Substitutions in an antibody Fv modelled against a SoxZ domain protein

The starting design was an antibody Fv whose heavy chain (HC) and light chain (LC) sat across the β-strands of a sulphur oxidation protein SoxZ domain-containing protein from Alphaproteobacteria. All structures and binding changes described here were predicted by computation, and none was measured.

Target sequence: MSTPRIRLPESASEGEEIEIRTLLTHPMITGVSSDDPRDMLTRFEARMNGETVFAYDFANGSAANPTFIFFVRAAAPGEFSFTWTHEDGQSVSAEESVRIS

Starting design: VH: DVQLQESGPSLVKPSQTLSLTCSVTGDSISSNVWSWIRKFPGNRLEYMGYVTPSGSAKYNPSLKSRISITRDTSKNQYYLDLNSVTTEDTATYYCANHPLEYWGQGTLVTVSA VL: DIVLTQSPATLSVTPGNSVSLSCRASQSLDEFFHWYQQKSHESPRLLIKYVSMLASGIPSRFSGSGSGTDFTLSINSVETEDFGMYFCQQDFQQPLTFGGGTKLEIK

Here is the predicted structure of the unmutated complex.
Amino acid sequence: MSTPRIRLPESASEGEEIEIRTLLTHPMITGVSSDDPRDMLTRFEARMNGETVFAYDFANGSAANPTFIFFVRAAAPGEFSFTWTHEDGQSVSAEESVRIS
Amino acid sequence: DVQLQESGPSLVKPSQTLSLTCSVTGDSISSNVWSWIRKFPGNRLEYMGYVTPSGSAKYNPSLKSRISITRDTSKNQYYLDLNSVTTEDTATYYCANHPLEYWGQGTLVTVSA
Amino acid sequence: DIVLTQSPATLSVTPGNSVSLSCRASQSLDEFFHWYQQKSHESPRLLIKYVSMLASGIPSRFSGSGSGTDFTLSINSVETEDFGMYFCQQDFQQPLTFGGGTKLEIK
């Protein structure tokens, strides 16, 4: 499992719209058109302060090395978590903080 | 397919405001982030800033209070205003989506007395 | 601002040969790094995103590699349509910045 890559600002004002960028290196092999074993993620979810602010359910057409760019209205305390879930039930996650003023 | 087209004057006098329009087709201006980039003589590219789906804008600090990026969702257009121009602002100006995948054709703006 | 330093400034090559273009960042970018091509009288065209992912419609003779601060664009068997300017770009940190470019020209 590779390390997730996350970019977001160090700080933001309460209610400010902030950009979040994510990348996870993952092959996303369907197994349909190759001999390689199936290896697919099923879901990505971003939470701010425990509440879901962005989510995506992967499908067979999903490209390798998934990337997401999305915007969130920042709110204190500014604690973020990002989770990619694999078809086998395992997950990879990362946590980030934004200083809210 | 998303297409972007810059329009505006090709010549601006020093101390005036440079104003450009980007017309977008194939996507709603209110559902994405839209950028301005310029290319100086000598091939130096500078990212100028962007406007978000909510209408908020963020600017390169090098342009500080001289720059304004706005939009008109009813016309599906967004705009660049650059105040107090000098000859150093002579460049080809591009509009682009975020993350800079689709670019307009570019428009050369010359700042000259 | 993150400075991207491209080398060489100009690269002369005979079509059919392979080349590599270098871009060095002033700090680690965590894969938030991209390559663009710009031919004469055209707008920039995204070639490689996130270090090594080919953009849609880009021929497989283009590839990207690198990590941290050192990144490479490789062109296997250069074709005549490949001549032009190549720029690296980072979106790891605002403001987004570009390299100074490498001109790829016919030898």
């Amino acid at each position: 499992m590779s390390t997730p890559r996350i970019r977001l600002p160090e700080s933001a004002s309460e209610g400010e719209e902030i950009e979040i960028r994510t990348l996870l290196t993952h092959p996303m092999i369907t197994g349909v058109s190759s001999d390689d074993p199936r290896d697919m993620l099923t879901r990505f979810e971003a939470r701010m302060n425990g509440e879901t602010v962005f989510a995506y359910d992967f499908a067979n057409g999903s490209a390798a090395n998934p990337t997401f760019i999305f915007f969130v209205r920042a709110a204190a305390p500014g604690e973020f978590s990002f989770t990619w879930t694999h078809e086998d039930g395992q997950s990879v996650s990362a946590e980030e903080s934004v200083r809210i003023s | 397919d998303v297409q972007l087209q810059e329009s505006g004057p090709s010549l601006v006098k020093p101390s005036q405001t440079l104003s450009l329009t980007c017309s977008v087709t194939g996507d709603s201006i209110s559902s994405n982030v839209w950028s301005w980039i310029r290319k100086f003589p000598g091939n130096r590219l500078e990212y100028m800033g962007y406007v978000t789906p909510s209408g908020s804008a963020k600017y390169n600090p090098s342009l500080k209070s001289r720059i304004s990026i706005t939009r008109d969702t009813s016309k599906n257009q967004y705009y660049l205003d650059l105040n107090s121009v000098t000859t150093e602002d002579t460049a080809t100006y591009y509009c682009a989506n975020h993350p800079l995948e689709y670019w307009g054709q570019g428009t050369l703006v010359t700042v000259s007395a | 601002d993150i400075v991207l330093t491209q080398s060489p400034a100009t690269l002369s090559v005979t079509p059919g040969n392979s080349v590599s273009l270098s871009c060095r960042a002033s700090q680690s970018l965590d894969e938030f790094f991209h390559w663009y091509q710009q031919k004469s009288h055209e707008s920039p065209r995204l070639l490689i995103k996130y270090v090594s992912m080919l953009a849609s419609g880009i021929p497989s003779r283009f590839s990207g590699s690198g990590s941290g601060t050192d990144f490479t664009l490789s062109i296997n068997s250069v074709e005549t349509e490949d001549f032009g300017m190549y720029f690296c770009q980072q979106d790891f940190q605002q403001p987004l910045t570009f390299g100074g470019g490498t001109k790829l020209e016919i030898k």

Residues were numbered sequentially along each chain. The HC made polar contacts with the target's Glu16, Glu17, Glu19, Arg21 and Arg73, and covered its Ile69 and Phe71. The LC faced a basic patch formed by target Arg5, Arg7 and Arg21, and extended over target Leu23, Asn65 and Thr67. Each step modified the best design so far, called the current lead.

1. LC F32L+Q94D underperformed the starting design in silico and was dropped. LC Phe32 had lain against target Arg5, Arg7 and Arg21, while LC Gln94 only grazed target Glu19. The variant could not be placed reliably. Leucine lacks the flat face that arginines favor, and aspartate may have repelled Glu19, but these effects were not separated.

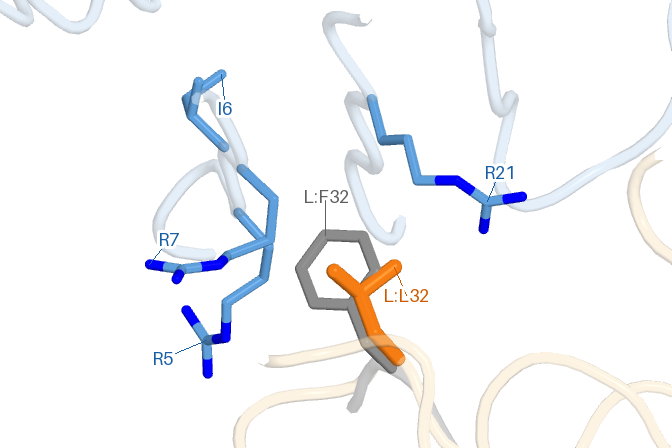
LC F32L is laid onto the earlier design's pose, with the old side chain in gray, the new one in orange, and target Arg5, Ile6, Arg7 and Arg21 in blue. Here and below, any dashes link polar atoms that lie close in one sampled model; the discussion ignores those that don't recur across predictions.

2. With HC S54M + LC D91L, predicted binding was essentially unchanged, and the starting design remained the current lead. HC Met54 replaced serine's hydrogen bonds to target Glu17 and Arg73 with packing. LC Leu91 gave up aspartate's salt bridge to target Arg21, but stayed against it and made a backbone hydrogen bond to it. Either the lost interactions were dispensable or the changes offset each other.

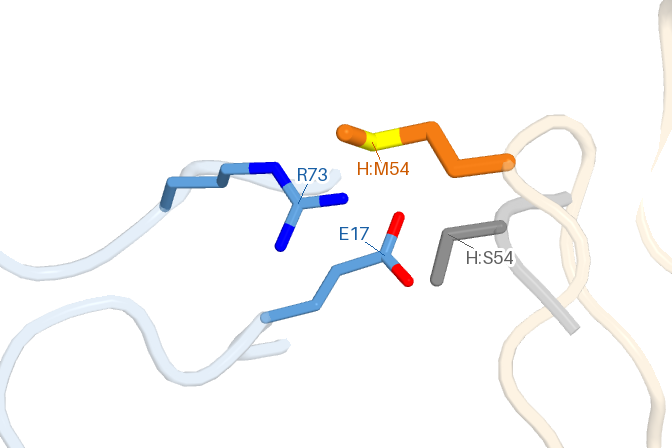
HC S54M is shown with target Glu17 and Arg73.

3. HC V33Y + LC E31R was predicted to impair binding and was set aside. HC Val33 had rested on target Phe71, and LC Glu31 had paired with target Arg5 while touching Leu23. No dependable pose emerged. Tyrosine may have crowded Phe71, or the new arginine may have been repelled by Arg5.

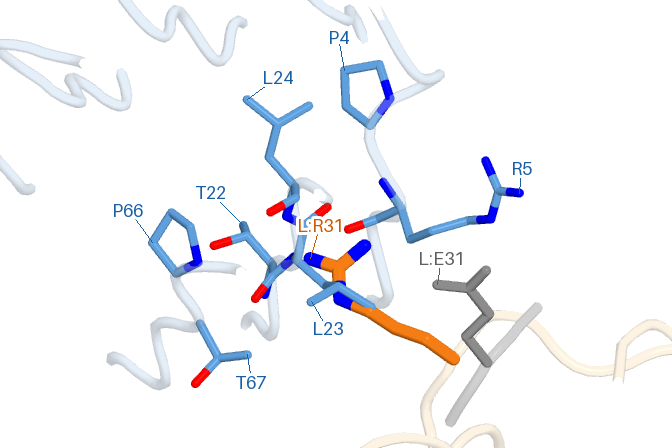
LC E31R is overlaid on the earlier design's pose, near target residues including Arg5, Leu23 and Thr67.

4. HC K58L + LC F92G scored below the current lead and was not kept. HC Lys58 had formed a salt bridge with target Glu16, and LC Phe92 had held target Arg7 through packing and a backbone hydrogen bond. The new arrangement was uncertain, but removing either the charge or the ring could account for the decline.

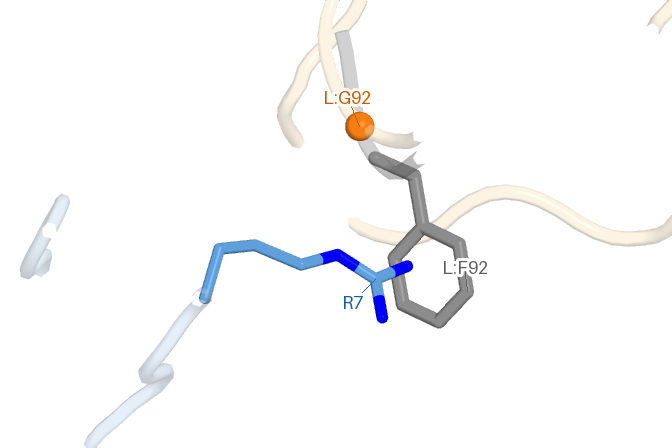
LC F92G is shown beside target Arg7.

5. LC Q94R reduced predicted binding and was discarded. LC Gln94 had been at the edge of contact with target Glu19, where an arginine could in principle form a salt bridge. The variant had no reliable pose, however, so its contacts offered no explanation.

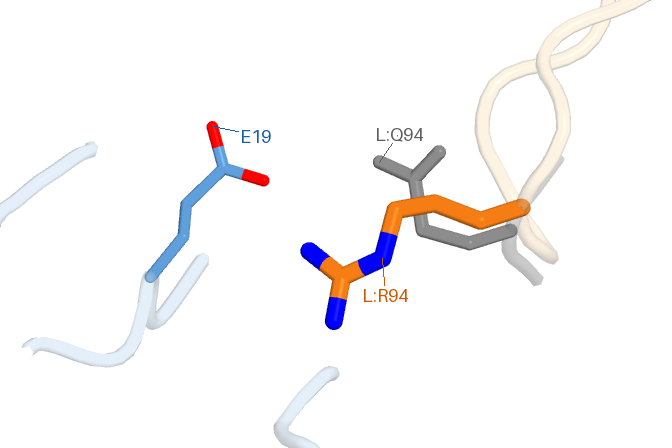
LC Q94R is shown with target Glu19.

6. HC S30A+V33T outperformed the starting design in silico and became the current lead. Neither serine nor alanine at HC position 30 made lasting contact with the target, and HC Thr33 lay against target Phe71 as valine had. Threonine keeps valine's compact, branched shape while adding a hydroxyl, which may suit a partly exposed site. The contacts did not reveal which substitution helped.

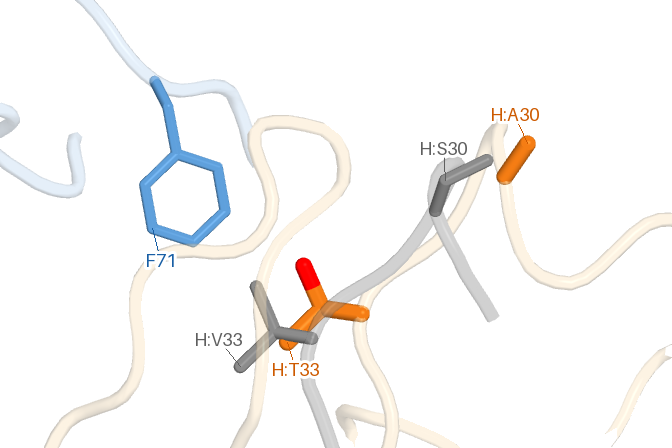
HC S30A+V33T is shown with target Phe71.

7. LC F92Y scored about level with the current lead and was not adopted. In that lead, LC Phe92 lay against target Arg7, and its backbone hydrogen-bonded to both Arg7 and Arg21. Tyrosine preserved the Arg7 interactions but lacked the bond to Arg21, and its hydroxyl found no steady partner on the target.

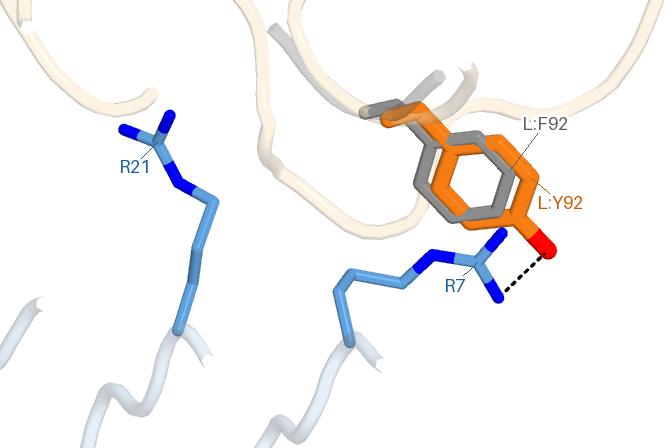
LC F92Y is shown with target Arg7 and Arg21.

8. LC E31L+D91S was predicted to improve binding and was carried forward. By this stage LC Glu31 touched only target Leu23, without its original salt bridge, whereas leucine packed against both Arg5 and Leu23. LC Ser91 stayed against target Arg21 but lost aspartate's salt bridge and backbone hydrogen bond. Elsewhere, HC Ser56 and HC His98 gained hydrogen bonds to target Arg73 and Arg21, respectively, and LC Phe32 reached target Ile6. Leucine plausibly suited Leu23 and the aliphatic stem of Arg5, and the smaller serine may have let the interface settle, although neither was tested alone.

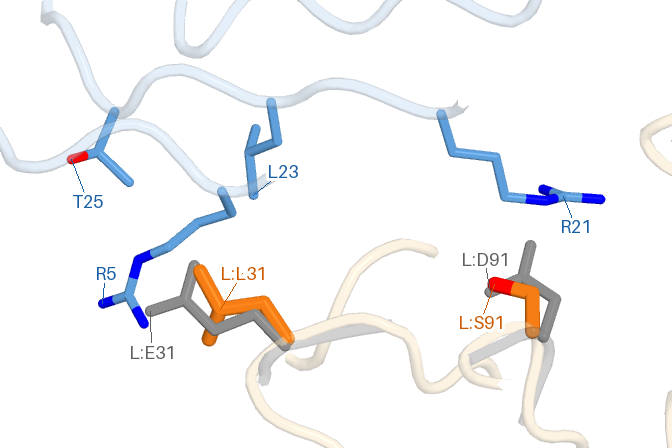
LC E31L+D91S is shown with target Arg5, Arg21, Leu23 and Thr25.

9. LC F32I scored far below the current lead and was dropped. The ring of LC Phe32 had been nestled among target Arg5, Ile6, Arg7 and Arg21, and with isoleucine the Fv could not be positioned with confidence. Hydrophobicity alone seemed insufficient, perhaps because a branched aliphatic side chain cannot offer cation–π interactions.

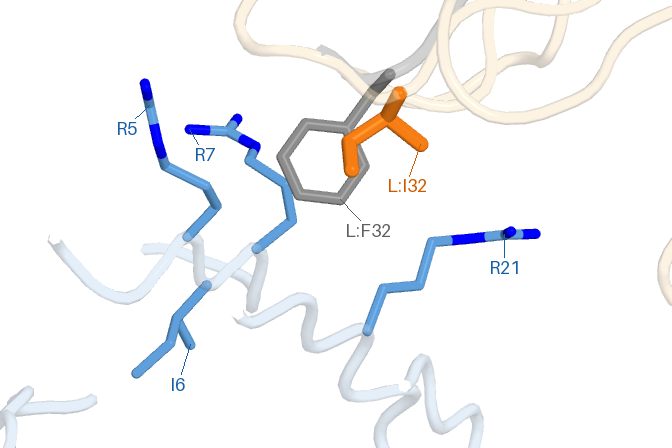
LC F32I is laid onto the earlier design's pose beside target Arg5, Ile6, Arg7 and Arg21.

10. For LC F32P+S91T, predicted binding was greatly reduced, and the current lead stood. No trustworthy pose was obtained. Proline removed the ring that had faced the target's arginines and may have distorted the loop, while threonine added bulk where LC Ser91 met target Arg21. Step 9 suggested that losing the ring could suffice, leaving threonine's effect unknown.

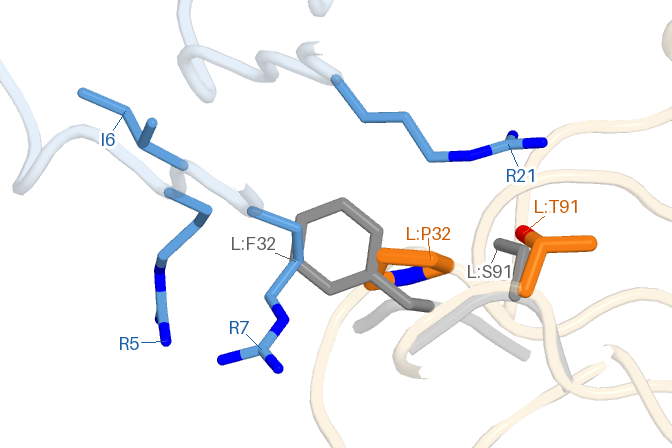
LC F32P+S91T is overlaid on the earlier design's pose with target Arg5, Ile6, Arg7 and Arg21.

11. LC F92Y, now made in the presence of LC Leu31 and Ser91, improved predicted binding and was retained. Tyrosine kept phenylalanine's packing and backbone hydrogen bond with target Arg7 and added a side-chain hydrogen bond to it. That bond had been absent in step 7, so the intervening substitutions may have brought Arg7 within reach of the hydroxyl.

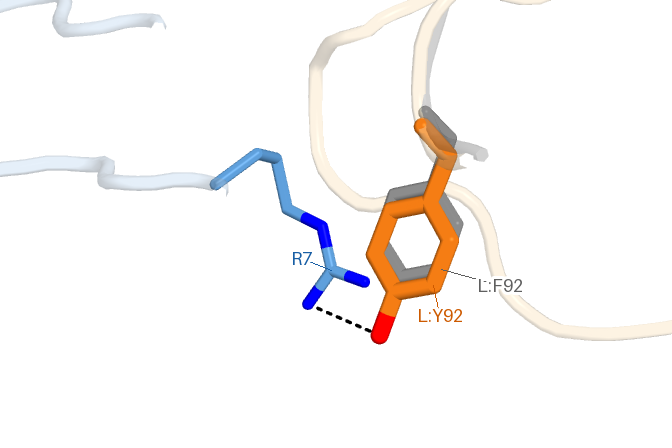
LC F92Y is shown beside target Arg7.

12. LC Q94R+L96W underperformed severely in silico and was rejected. In the current lead, LC Gln94 hydrogen-bonded to target Glu19, and LC Leu96 just brushed target Arg21. The variant adopted a different pose, in which LC Arg94 formed a salt bridge and a backbone hydrogen bond with target Asp35, and LC Trp96 lay against target Asp35 and Pro37. The larger side chains probably fitted the original site poorly, and new contacts elsewhere did not compensate.

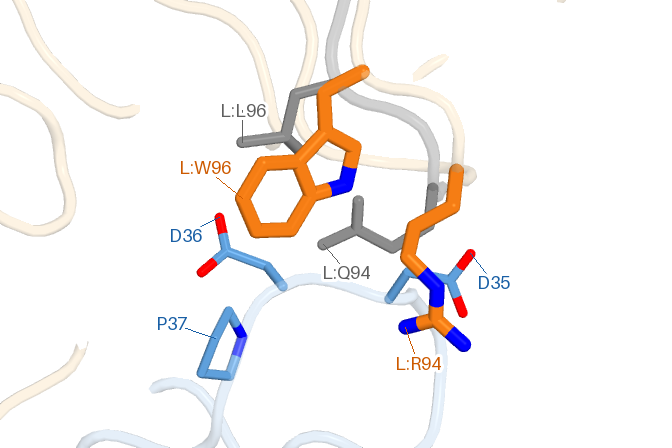
LC Q94R+L96W is shown with target Asp35, Asp36 and Pro37, with the old binder laid onto the new pose.

13. LC V51A scored above the current lead and replaced it. Neither side chain engaged the target consistently, so the contacts did not explain the gain. An indirect effect was possible, since the neighboring LC Tyr50 rested on target Leu23 and Thr67.

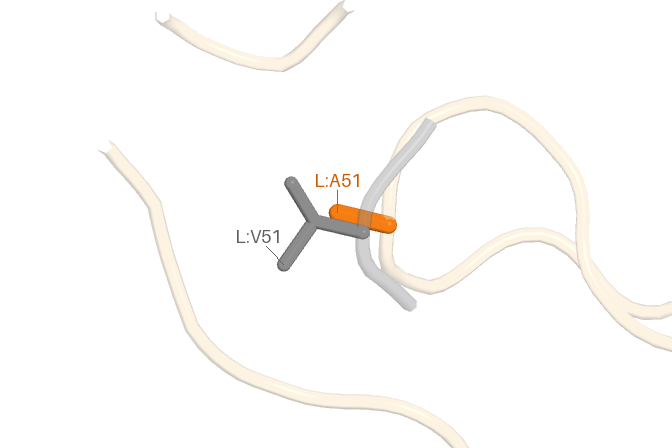
LC V51A is shown with no target residue close enough to be drawn.

14. LC Y92Q was predicted to impair binding sharply, and tyrosine stayed. LC Tyr92 had combined packing on target Arg7 with backbone and side-chain hydrogen bonds, whereas the variant's placement was unresolved. Glutamine can also form hydrogen bonds, so the loss pointed to the aromatic ring, in keeping with the tolerance of phenylalanine and the decline of the glycine variant.

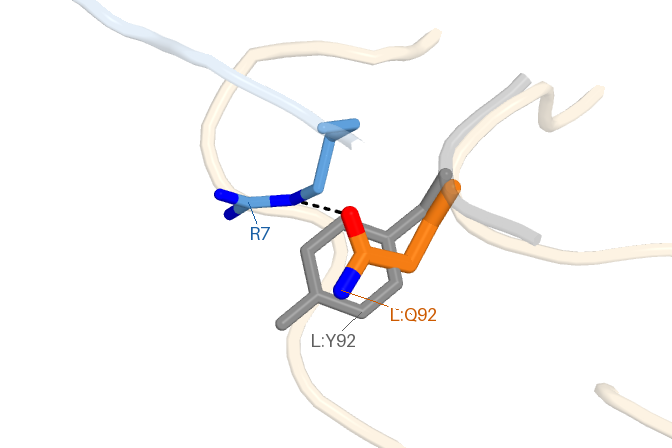
LC Y92Q is shown with target Arg7.

15. LC F32W+M53K scored far below the current lead and was abandoned. LC Phe32 had occupied the basic patch and LC Met53 had touched target Asn65, but no credible pose was found after the change. Tryptophan, although aromatic, may have been too large, or lysine may have added an unfavorable charge near an already positive surface.

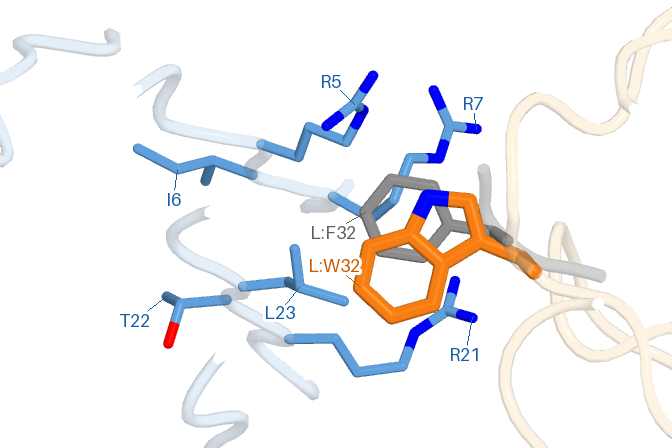
LC F32W is shown with target Arg5, Ile6, Arg7, Arg21, Thr22 and Leu23.

16. With HC S54I + LC Y50L, predicted binding was much reduced, and neither substitution was kept. HC Ser54 had hydrogen-bonded to target Glu17 and Arg73, and LC Tyr50 had covered target Leu23 and Thr67. The variant's contacts could not be assigned reliably. Methionine at HC position 54 had been tolerated in step 2, which cast some suspicion on the loss of tyrosine, although branched isoleucine might also have fitted badly.

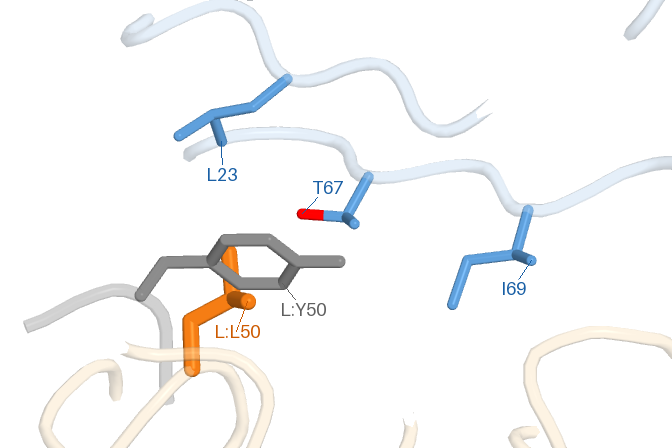
LC Y50L is shown with target Leu23, Thr67 and Ile69.

17. HC I29V+P53A outperformed the current lead in silico and was adopted. Neither position held a persistent target contact before or after, leaving the improvement unexplained. The smaller residues may have adjusted the loops that presented HC Thr33, Thr52 and Ser54 to the target.

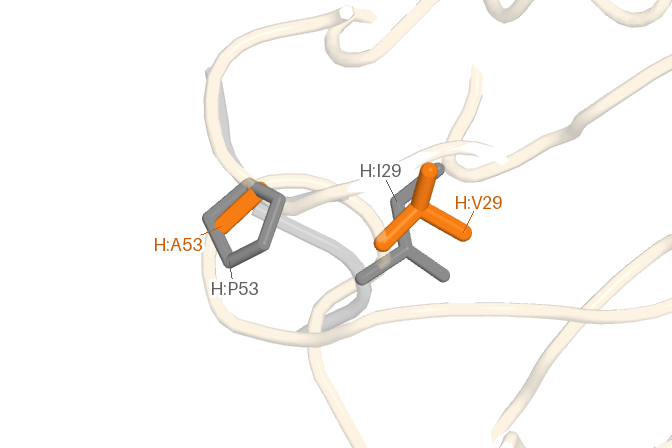
HC I29V+P53A is shown with no target residue near enough to be drawn.

The design from step 17 was the best overall, carrying HC I29V+S30A+V33T+P53A and LC E31L+V51A+D91S+F92Y. It scored far above the starting design, and its interface was predicted with confidence.

Final design: VH: DVQLQESGPSLVKPSQTLSLTCSVTGDSVASNTWSWIRKFPGNRLEYMGYVTASGSAKYNPSLKSRISITRDTSKNQYYLDLNSVTTEDTATYYCANHPLEYWGQGTLVTVSA VL: DIVLTQSPATLSVTPGNSVSLSCRASQSLDLFFHWYQQKSHESPRLLIKYASMLASGIPSRFSGSGSGTDFTLSINSVETEDFGMYFCQQSYQQPLTFGGGTKLEIK

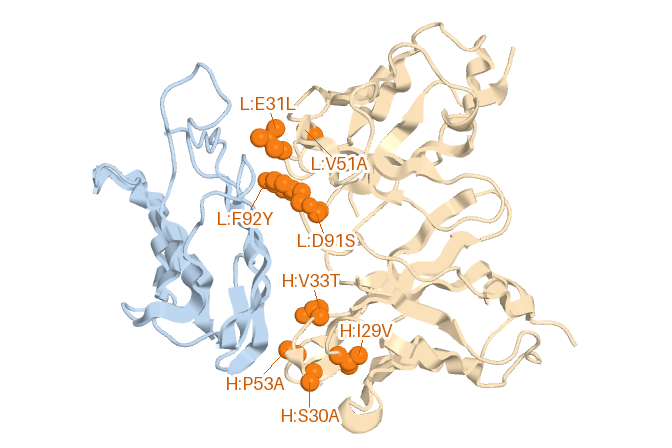
The whole final complex is shown with the target in pale blue, the binder in pale orange and the side chains that differ from the start as orange spheres.

Against the target's basic patch, the predictions favored aromatic and uncharged side chains: phenylalanine at LC position 32, tyrosine at 92 to pack and hydrogen-bond with target Arg7, and leucine at 31 together with serine at 91. LC Asp30 kept a salt bridge to target Arg5, LC Tyr50 covered target Leu23 and Thr67, and LC Met53 met target Asn65. The target's acidic stretch was matched by polar groups, with HC Lys58 at Glu16, the hydroxyls of HC Thr52, Ser54 and Ser56 at Glu17, and HC His98 at Glu19. Compact HC Thr33 and aromatic HC Tyr50 lay against target Phe71, and HC Pro99 against target Ile69, although several of these binder positions were never varied. Smaller residues just outside the interface were also favored.

The predictions argued most clearly against replacing LC Phe32, removing the ring at LC position 92 and placing arginine at LC position 94. On the weaker evidence of paired substitutions, they also disfavored positive charge at LC positions 31 and 53, bulky rings at HC position 33 and LC position 96, and the loss of HC Lys58 or LC Tyr50.